Target: Ribosomal protein eL8/eL30/eS12/Gadd45 domain-containing protein from Clostridia bacterium, possibly a single domain: MIKQLWSNYENNLLKSPLKKIEALIGFATKAGKVVSGDQAVKAKLRHGTVRLLILAEDASQEITEYYCFKGLELGIPVIVSGTKLELGLAAGKSQRAVIGIMDKGFASSILKQVRENVVMD

Starting antibody Fv, numbered sequentially along each chain (H: marks heavy-chain residues and L: light-chain residues; target residues have no prefix): VH: QVQLVQSGAEVKKPGASVKVSCKASGYTFTNYDISWVRQAPGQGLEWMGWIDPSSGLTSYNQKLQGRVTMTTDTSTSTAYMELRSLRSDDTAVYYCARGSDDTLIALGYWGQGTLVTVSS VL: DIVMTQSPDSLAVSLGERATINCKSSQSFLSSNNKPIDVTWYQQKPGQPPKLLIYWTDMRASGVPDRFSGSGSGTDFTLTISSLQAEDVAVYYCQSYGNGTITFGQGTKLEIK

This is the structural model for those sequences.
């Protein structure tokens, strides 16, 4: 029962095409406000500076389950955008299953881009 | 443009149940959790729980002793809160609320409230 | 569970003066990841639902006048109204989140002196 609800939650994460947010990710990266990669993101979660988690669409089940749970536990939004290769390139790195946005302004701007309160796309 | 419209006031006897509806419009219903918050007369706000319409995942205030059930009907964009085994101290205004566009946790949009009166 | 305690329970402030409302959390971090507590502030006028003022401790919601500001860290948080207006008479609530649950402070009633 509970495991099935978690599986449904993971499968219904908000998805966005990377093109929609890649410029904001780029600006955040240039400002030093992006952390990328599983180990580095976990370390920043311990510091409480992560405001938004972005998962690659082809991240492993283990990675996806972990960050969905952490997002819910800590009240951190989790979205899906791009492949590991695309997400890594947007953050100026090689392949990355996950990145964290560490700035409230960038996180808020990215979320507004992906959320439908802006009607028509 | 976002609107949450709740069902009308109800009068109930102790031991009965109540089911309050919250019809959402102006946004994609499944993209946001719905929280329920109640307020007894002259008292503060008490969070009751939230539901994710996309998955059915819920989180309830444990102080309600498993007496609350939250559901949604995505075909009508409507959330429901059922409180069972009513007691006189369940008399309150019941609100539904949706998260802000900027964050999931902050409740940016609220229904008008539904007064539920429980008296013998 | 996080307990949110507001102070004072009520206050009266003259028009144009500064009002300060405090909120204290029972812990400074969420459980296993040491994420610092963030606070949300709401305004509620009689007969109305609450209105969101501040999220993530210091971010003003859309349409909220800039006389409202939030601050704080650790366990201590404040809502400040820099120049009180007549329409600011209300009850103010702080809120936190952790482990899938929302917790409100008991509220602070603000009146004109």
């Amino acid at each position: 029962m509970i495991k099935q609800l978690w599986s449904n939650y993971e499968n219904n994460l908000l998805k966005s095409p990377l093109k929609k947010i890649e410029a904001l990710i780029g600006f955040a990266t240039k400002a030093g406000k992006v952390v990328s990669g599983d180990q580095a993101v976990k370390a920043k979660l311990r510091h409480g500076t992560v405001r938004l988690l972005i998962l690659a669409e082809d991240a492993s089940q283990e990675i996806t389950e972990y960050y969905c749970f952490k997002g819910l536990e800590l009240g951190i939004p989790v979205i899906v955008s791009g492949t590991k290769l695309e997400l890594g390139l947007a953050a100026g790195k090689s392949q990355r299953a996950v990145i964290g946005i560490m700035d409230k302004g960038f996180a808020s701007s990215i979320l507004k881009q992906v959320r439908e309160n802006v009607v028509m796309d | 443009q976002v609107q949450l419209v709740q069902s009308g006031a109800e009068v109930k006897k102790p031991g009965a149940s109540v089911k309050v509806s919250c019809k959402a419009s102006g946004y994609t219903f499944t993209n946001y959790d719905i929280s329920w918050v109640r307020q007894a007369p002259g008292q503060g706000l008490e969070w009751m729980g939230w539901i994710d319409p996309s998955s059915g995942l819920t989180s309830y205030n444990q102080k309600l002793q498993g007496r609350v059930t939250m559901t949604t009907d995505t075909s009508t964009s409507t959330a429901y809160m059922e409180l069972r085994s009513l007691r006189s101290d369940d008399t309150a205004v019941y609100y539904c609320a949706r998260g802000s566009d900027d964050t999931l946790i902050a409740l940016g949009y609220w229904g008008q409230g539904t007064l539920v009166t429980v008296s013998s | 569970d996080i307990v949110m305690t507001q102070s004072p329970d009520s206050l009266a402030v003259s028009l144009g003066e500064r009002a300060t409302i405090n909120c204290k959390s029972s812990q400074s971090f969420l459980s296993s990841n040491n994420k610092p507590i963030d606070v949300t502030w709401y305004q509620q006028k009689p007969g109305q639902p609450p209105k969101l003022l501040i999220y993530w401790t210091d971010m003003r919601a859309s349409g909220v006048p800039d006389r409202f500001s939030g601050s704080g860290s650790g366990t201590d948080f404040t809502l400040t109204i820099s120049s009180l207006q007549a329409e600011d008479v209300a009850v103010y609530y702080c809120q936190s989140y952790g482990n899938g649950t929302i917790t409100f402070g008991q509220g602070t009633k603000l009146e004109i002196k």

All structures here are predicted, and the binding outcomes are computed from them rather than measured.

## Variant 1

Q: Is this binder improved by L:Y97→L?

A: It appears not; predicted binding worsens sharply. In CDR-L3, L:Y97 hydrogen-bonds to the backbone of L72 and lies against L72, L74 and G75. Leucine offers neither the ring nor the hydroxyl, which may be why no reliable pose emerges.

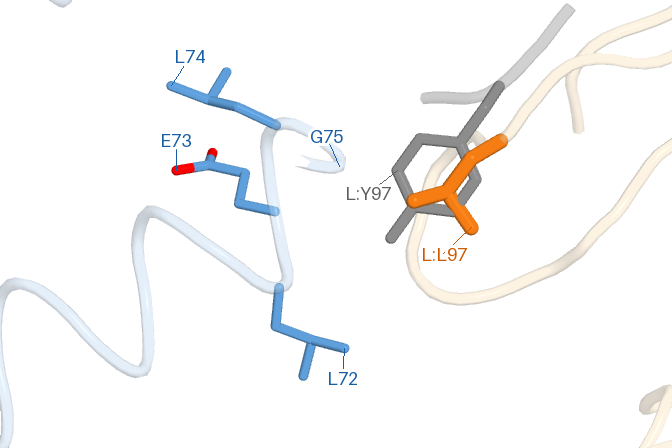
L:Y97→L beside L72, L74 and G75, with the old side chain gray, the new one orange and target residues blue. In every panel, a dashed line is a polar contact in that particular model; only those that persist from model to model count as bonds in the text.

## Variant 2

Q: Is H:W50→N predicted to give the better binder?

A: No, it is predicted to be much worse. H:W50 in CDR-H2 rests against L72, and a small polar amide probably cannot cover that leucine as the indole does. The variant has no dependable pose.

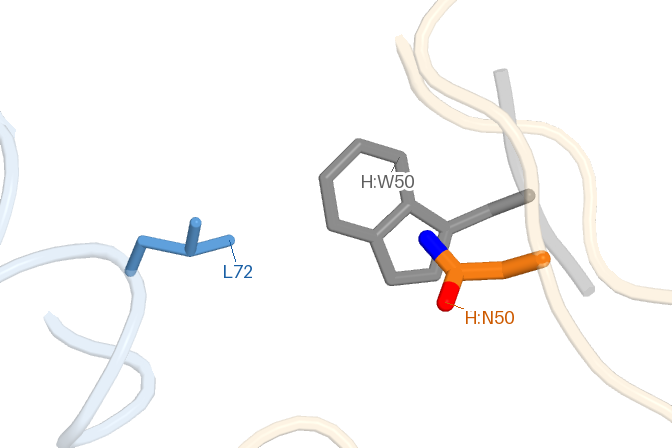
H:W50→N beside L72.

## Variant 3

Q: Should I expect H:L104→W with L:Y97→W to leave binding intact, or change it?

A: Expect a large change for the worse. In CDR-H3, H:W104 extends the leucine's contact with P77 to G71, L72, G75 and I76. L:W97 keeps the bond to L72 but loses L74 and G75. The pose shifts and the H:D102–K112 salt bridge breaks, suggesting too much combined bulk.

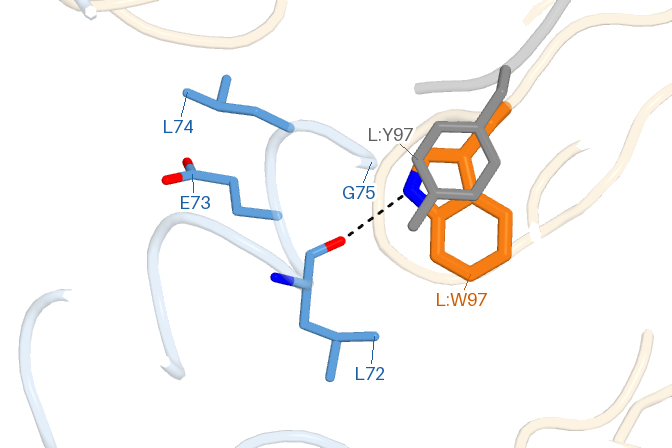
L:Y97→W beside L72, L74 and G75.

## Variant 4

Q: Is H:D52→L with L:G100→Q worth pursuing?

A: Yes, it is predicted to bind better. H:L52 in CDR-H2 keeps the contact with Y9 and adds L72, while L:Q100 in CDR-L3 settles against L72, which glycine only grazes. Fuller coverage of L72 or removal of a charge beside it may help, though neither replacement is tested alone. Both enter the parent sequence.

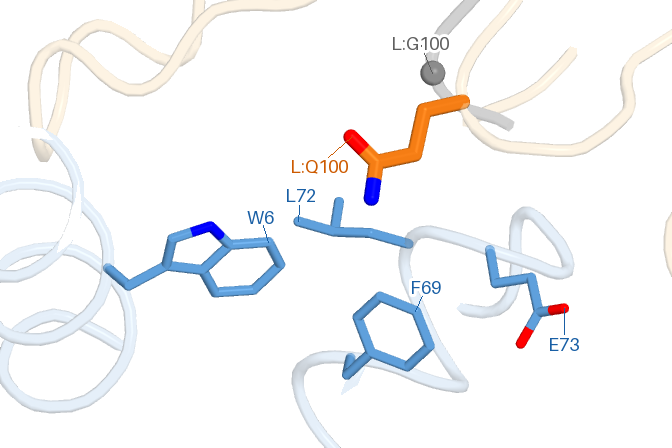
L:G100→Q near W6, F69, L72 and E73.

## Variant 5

Q: After L:N34→W, does binding go down?

A: No, it is predicted to stay level. This CDR-L1 position trades contact with R46 for K70 and L74, apparently an even exchange. The parent sequence keeps asparagine.

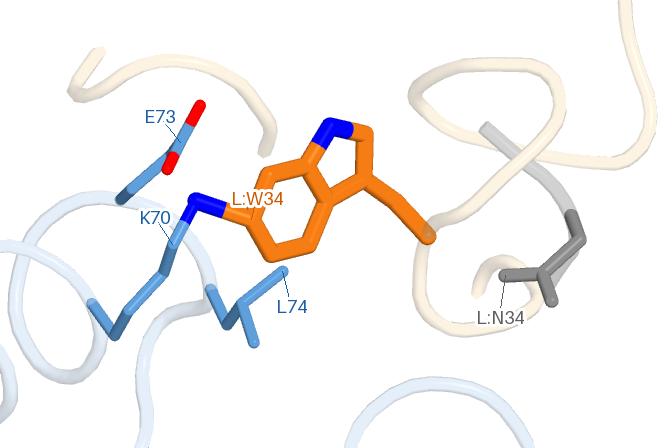
L:N34→W near K70, E73 and L74, with the old binder laid onto the new pose.

## Variant 6

Q: Do H:L52→F and H:S55→N improve this binder?

A: It appears not; modelled binding falls steeply. H:F52 keeps Y9 but loses L72. H:N55, also in CDR-H2, hydrogen-bonds to the backbone of N8 but gives up Y9. The larger side chains may fit this helical surface poorly, though their effects cannot be separated.

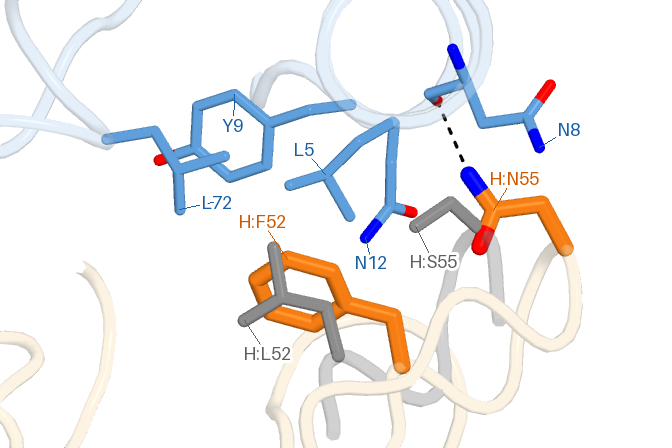
H:L52→F and H:S55→N near N8, Y9, N12 and L72.

## Variant 7

Q: Is L:D58→F predicted to give the better binder?

A: No, it is predicted to be far worse. L:D58 in CDR-L2 forms a salt bridge with K104, which phenylalanine cannot do. That loss plausibly contributes to the lack of a reliable pose.

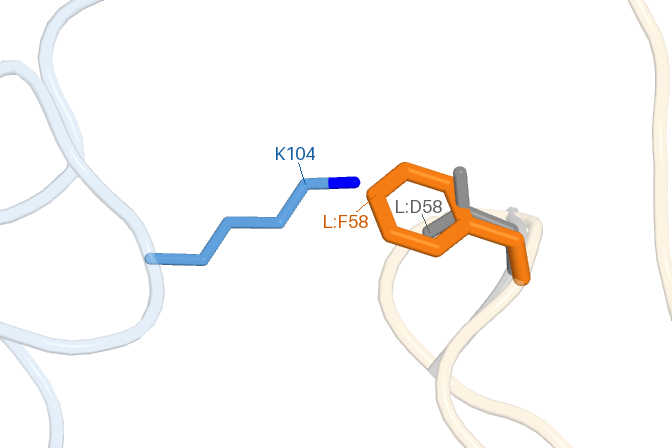
L:D58→F near K104, with the variant laid onto the earlier design's pose.

## Variant 8

Q: Should I expect H:W50→I with L:D58→E to preserve binding, or change it?

A: Expect it to become much worse, with no trustworthy pose. Isoleucine stays hydrophobic but lacks the broad ring that meets L72; glutamate keeps the charge that pairs with K104 but is longer. Either could be responsible, although losing H:W50 alone is also costly in variant 2.

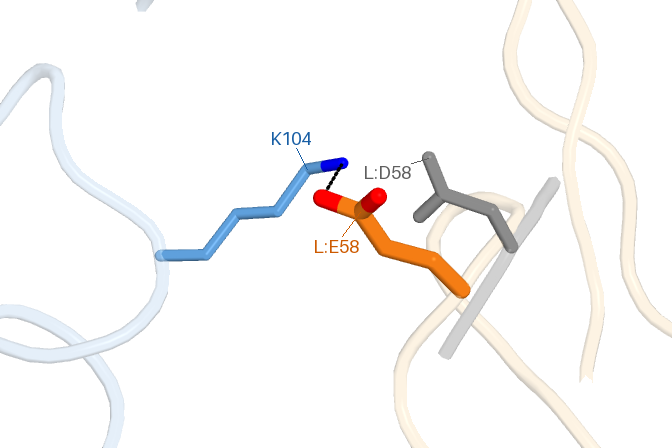
L:D58→E near K104.

## Variant 9

Q: Is H:G26→S with H:L52→Q worth pursuing?

A: Not for binding, which is predicted to be about unchanged. Position 26 in CDR-H1 has no lasting target contact either way. H:Q52 keeps Y9 and loses L72, suggesting that this position need not be hydrophobic or reach L72. The parent sequence stands.

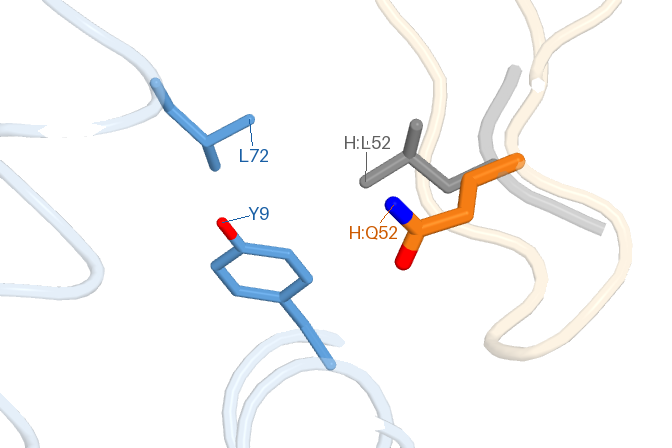
H:L52→Q near Y9 and L72.

## Variant 10

Q: Does binding drop after H:Y27→F and H:S55→L?

A: Yes, a large drop is predicted. H:F27 in CDR-H1 merely brushes V119, where tyrosine has no steady contact. H:L55 still meets N8 and Y9, but H:L52 loses L72 and H:L57 loses W6 and Y9. Leucine may crowd its CDR-H2 neighbours, though H:F27 could also contribute.

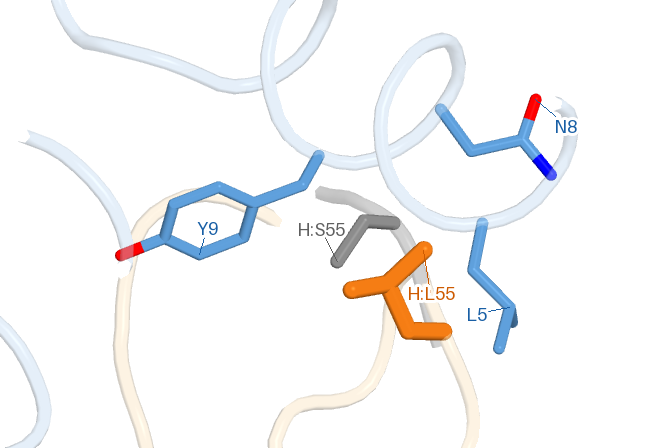
H:S55→L near L5, N8 and Y9.

## Variant 11

Q: Is this binder improved by H:Y32→S with L:S31→G?

A: It appears not; predicted binding hardly changes. H:Y32 in CDR-H1 lies against R115, which serine scarcely reaches, so the ring seems dispensable. Position 31 in CDR-L1 makes no steady contact before or after. Neither replacement is kept.

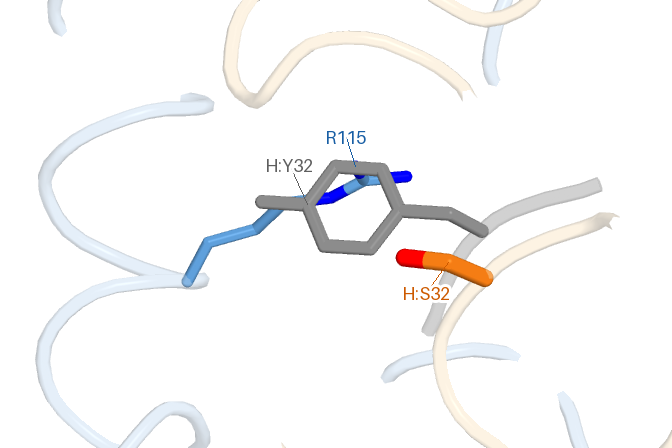
H:Y32→S beside R115.

## Variant 12

Q: Is H:I105→Y with L:K35→Q predicted to give the better binder?

A: Yes, it is predicted to be better. H:Y105 in CDR-H3 rests on G75, which isoleucine only skims. L:Q35 in CDR-L1 keeps the contact with G48 while removing a positive charge that lies near R51 in some models. Closer packing or less repulsion could explain the gain. Both join the parent sequence.

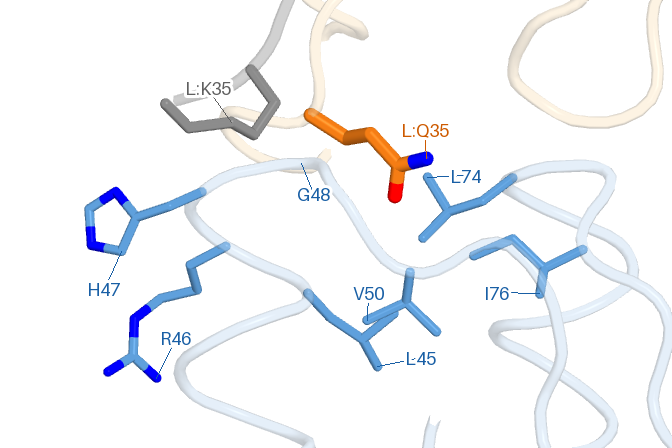
L:K35→Q near H47, G48, L74 and I76.

## Variant 13

Q: Should I expect L:L30→F with L:N33→W to leave binding intact, or change it?

A: Expect a change for the worse. Both original CDR-L1 residues touch L74. L:F30 has no steady contact, and L:W33 turns to L45, R46 and K70. The L:S32–E73 hydrogen bond also disappears. The new contacts apparently do not repay these losses.

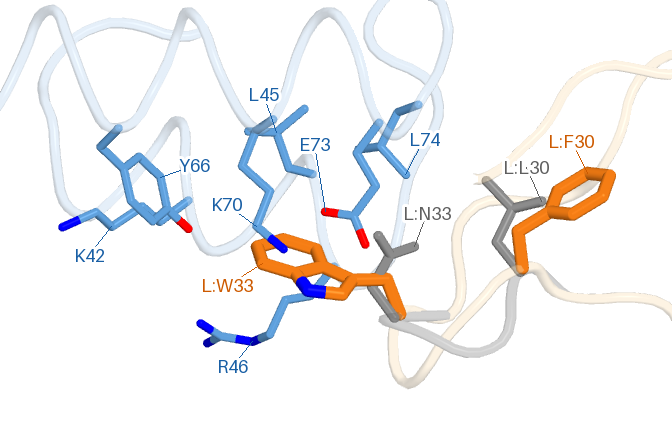
L:L30→F and L:N33→W near L45, R46, K70 and L74.

## Variant 14

Q: Is L:G98→R worth pursuing?

A: Yes, it is predicted to bind better. Glycine in CDR-L3 only grazes E73, whereas arginine lies against L74, probably using its long aliphatic stem; no salt bridge with E73 appears. Elsewhere, H:N31 gains hydrogen bonds with R115. L:R98 enters the parent sequence.

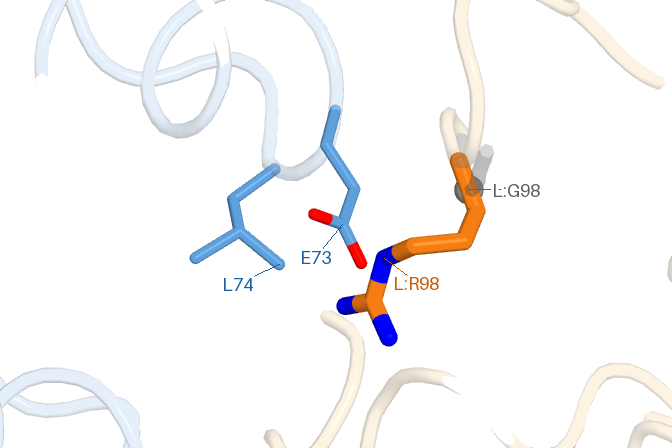
L:G98→R beside E73 and L74.

## Variant 15

Q: After H:S55→R and L:Y97→R, does binding go down?

A: Yes, it is predicted to fall sharply. H:R55 leaves N8 and Y9 for N12. L:R97 retains only G75, losing L74 and both the packing and the hydrogen bond with L72. The pose shifts, suggesting that long, charged side chains suit one or both sites poorly.

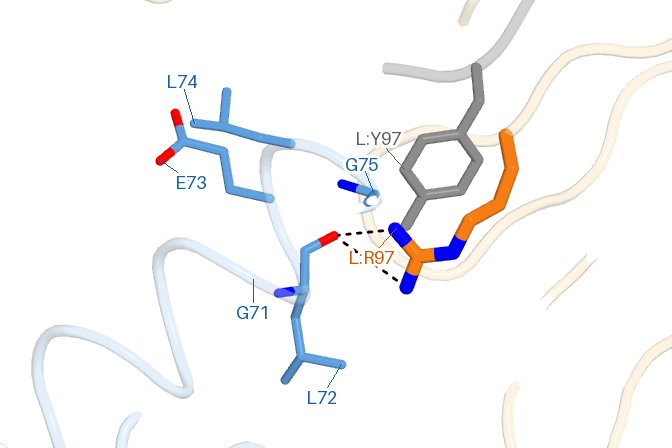
L:Y97→R near L72, L74 and G75.

## Variant 16

Q: Is this binder improved by H:T103→Y?

A: It appears not; predicted binding worsens greatly. Threonine in CDR-H3 lightly touches G75, P77, L111 and R115. Tyrosine presses on G75, while H:N31 loses its bonds with R115 and H:L57 loses L72. The ring may be too large for this space.

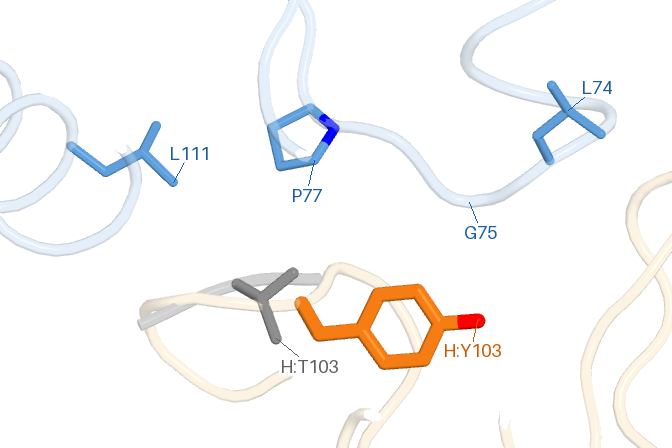
H:T103→Y near G75, P77 and L111.

## Variant 17

Q: Is L:Q100→K predicted to give the better binder?

A: No, it is predicted to be comparable. Both side chains lie against L72, so their methylene groups probably matter more than their tips. The parent sequence keeps glutamine.

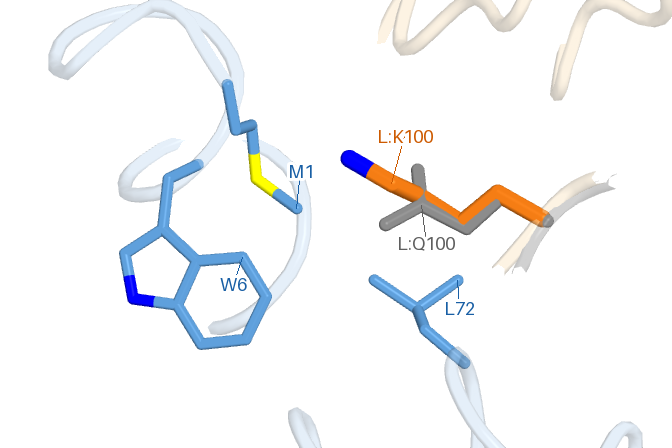
L:Q100→K near M1, W6 and L72.

## What the predictions favor

The best design is variant 14, which carries H:D52→L, H:I105→Y, L:K35→Q, L:G98→R and L:G100→Q and is predicted to bind far better than the start: VH: QVQLVQSGAEVKKPGASVKVSCKASGYTFTNYDISWVRQAPGQGLEWMGWILPSSGLTSYNQKLQGRVTMTTDTSTSTAYMELRSLRSDDTAVYYCARGSDDTLYALGYWGQGTLVTVSS VL: DIVMTQSPDSLAVSLGERATINCKSSQSFLSSNNQPIDVTWYQQKPGQPPKLLIYWTDMRASGVPDRFSGSGSGTDFTLTISSLQAEDVAVYYCQSYRNQTITFGQGTKLEIK

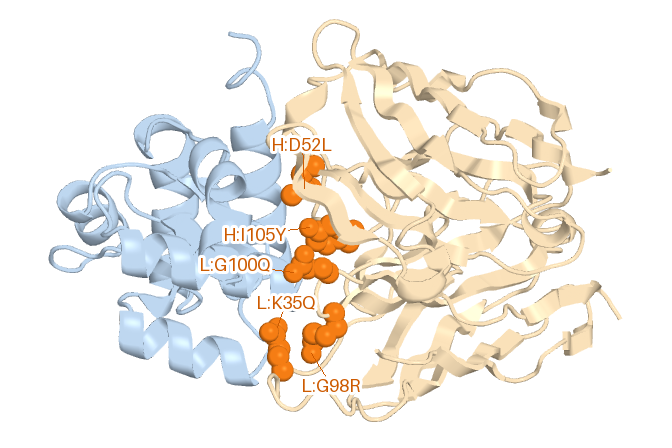
The final complex, with the target pale blue, the binder pale orange and side chains that differ from the start as orange spheres.

The predictions favor close coverage of the target's L72–G75 stretch. H:W50 supplies a broad ring against L72, and L:Y97 combines packing with a backbone hydrogen bond; every variant replacing either fares much worse. Around them, the models favor arginine at L:98 against L74 and accept glutamine or lysine at L:100. Tyrosine at H:105 and neutral glutamine at L:35 are favored as a pair.

The target's basic residues meet aspartates: L:D58 pairs with K104, L:D38 with R51 and H:D102 with K112, though only L:D58 is tested by replacement. Near Y9, H:52 accepts leucine or glutamine, and small serine appears to suit H:55, although its replacements always come with another change.

The predictions argue against a bulky ring at H:103, paired large aromatics at L:30 and L:33, and extra contacts won at the expense of those with L72 and L74.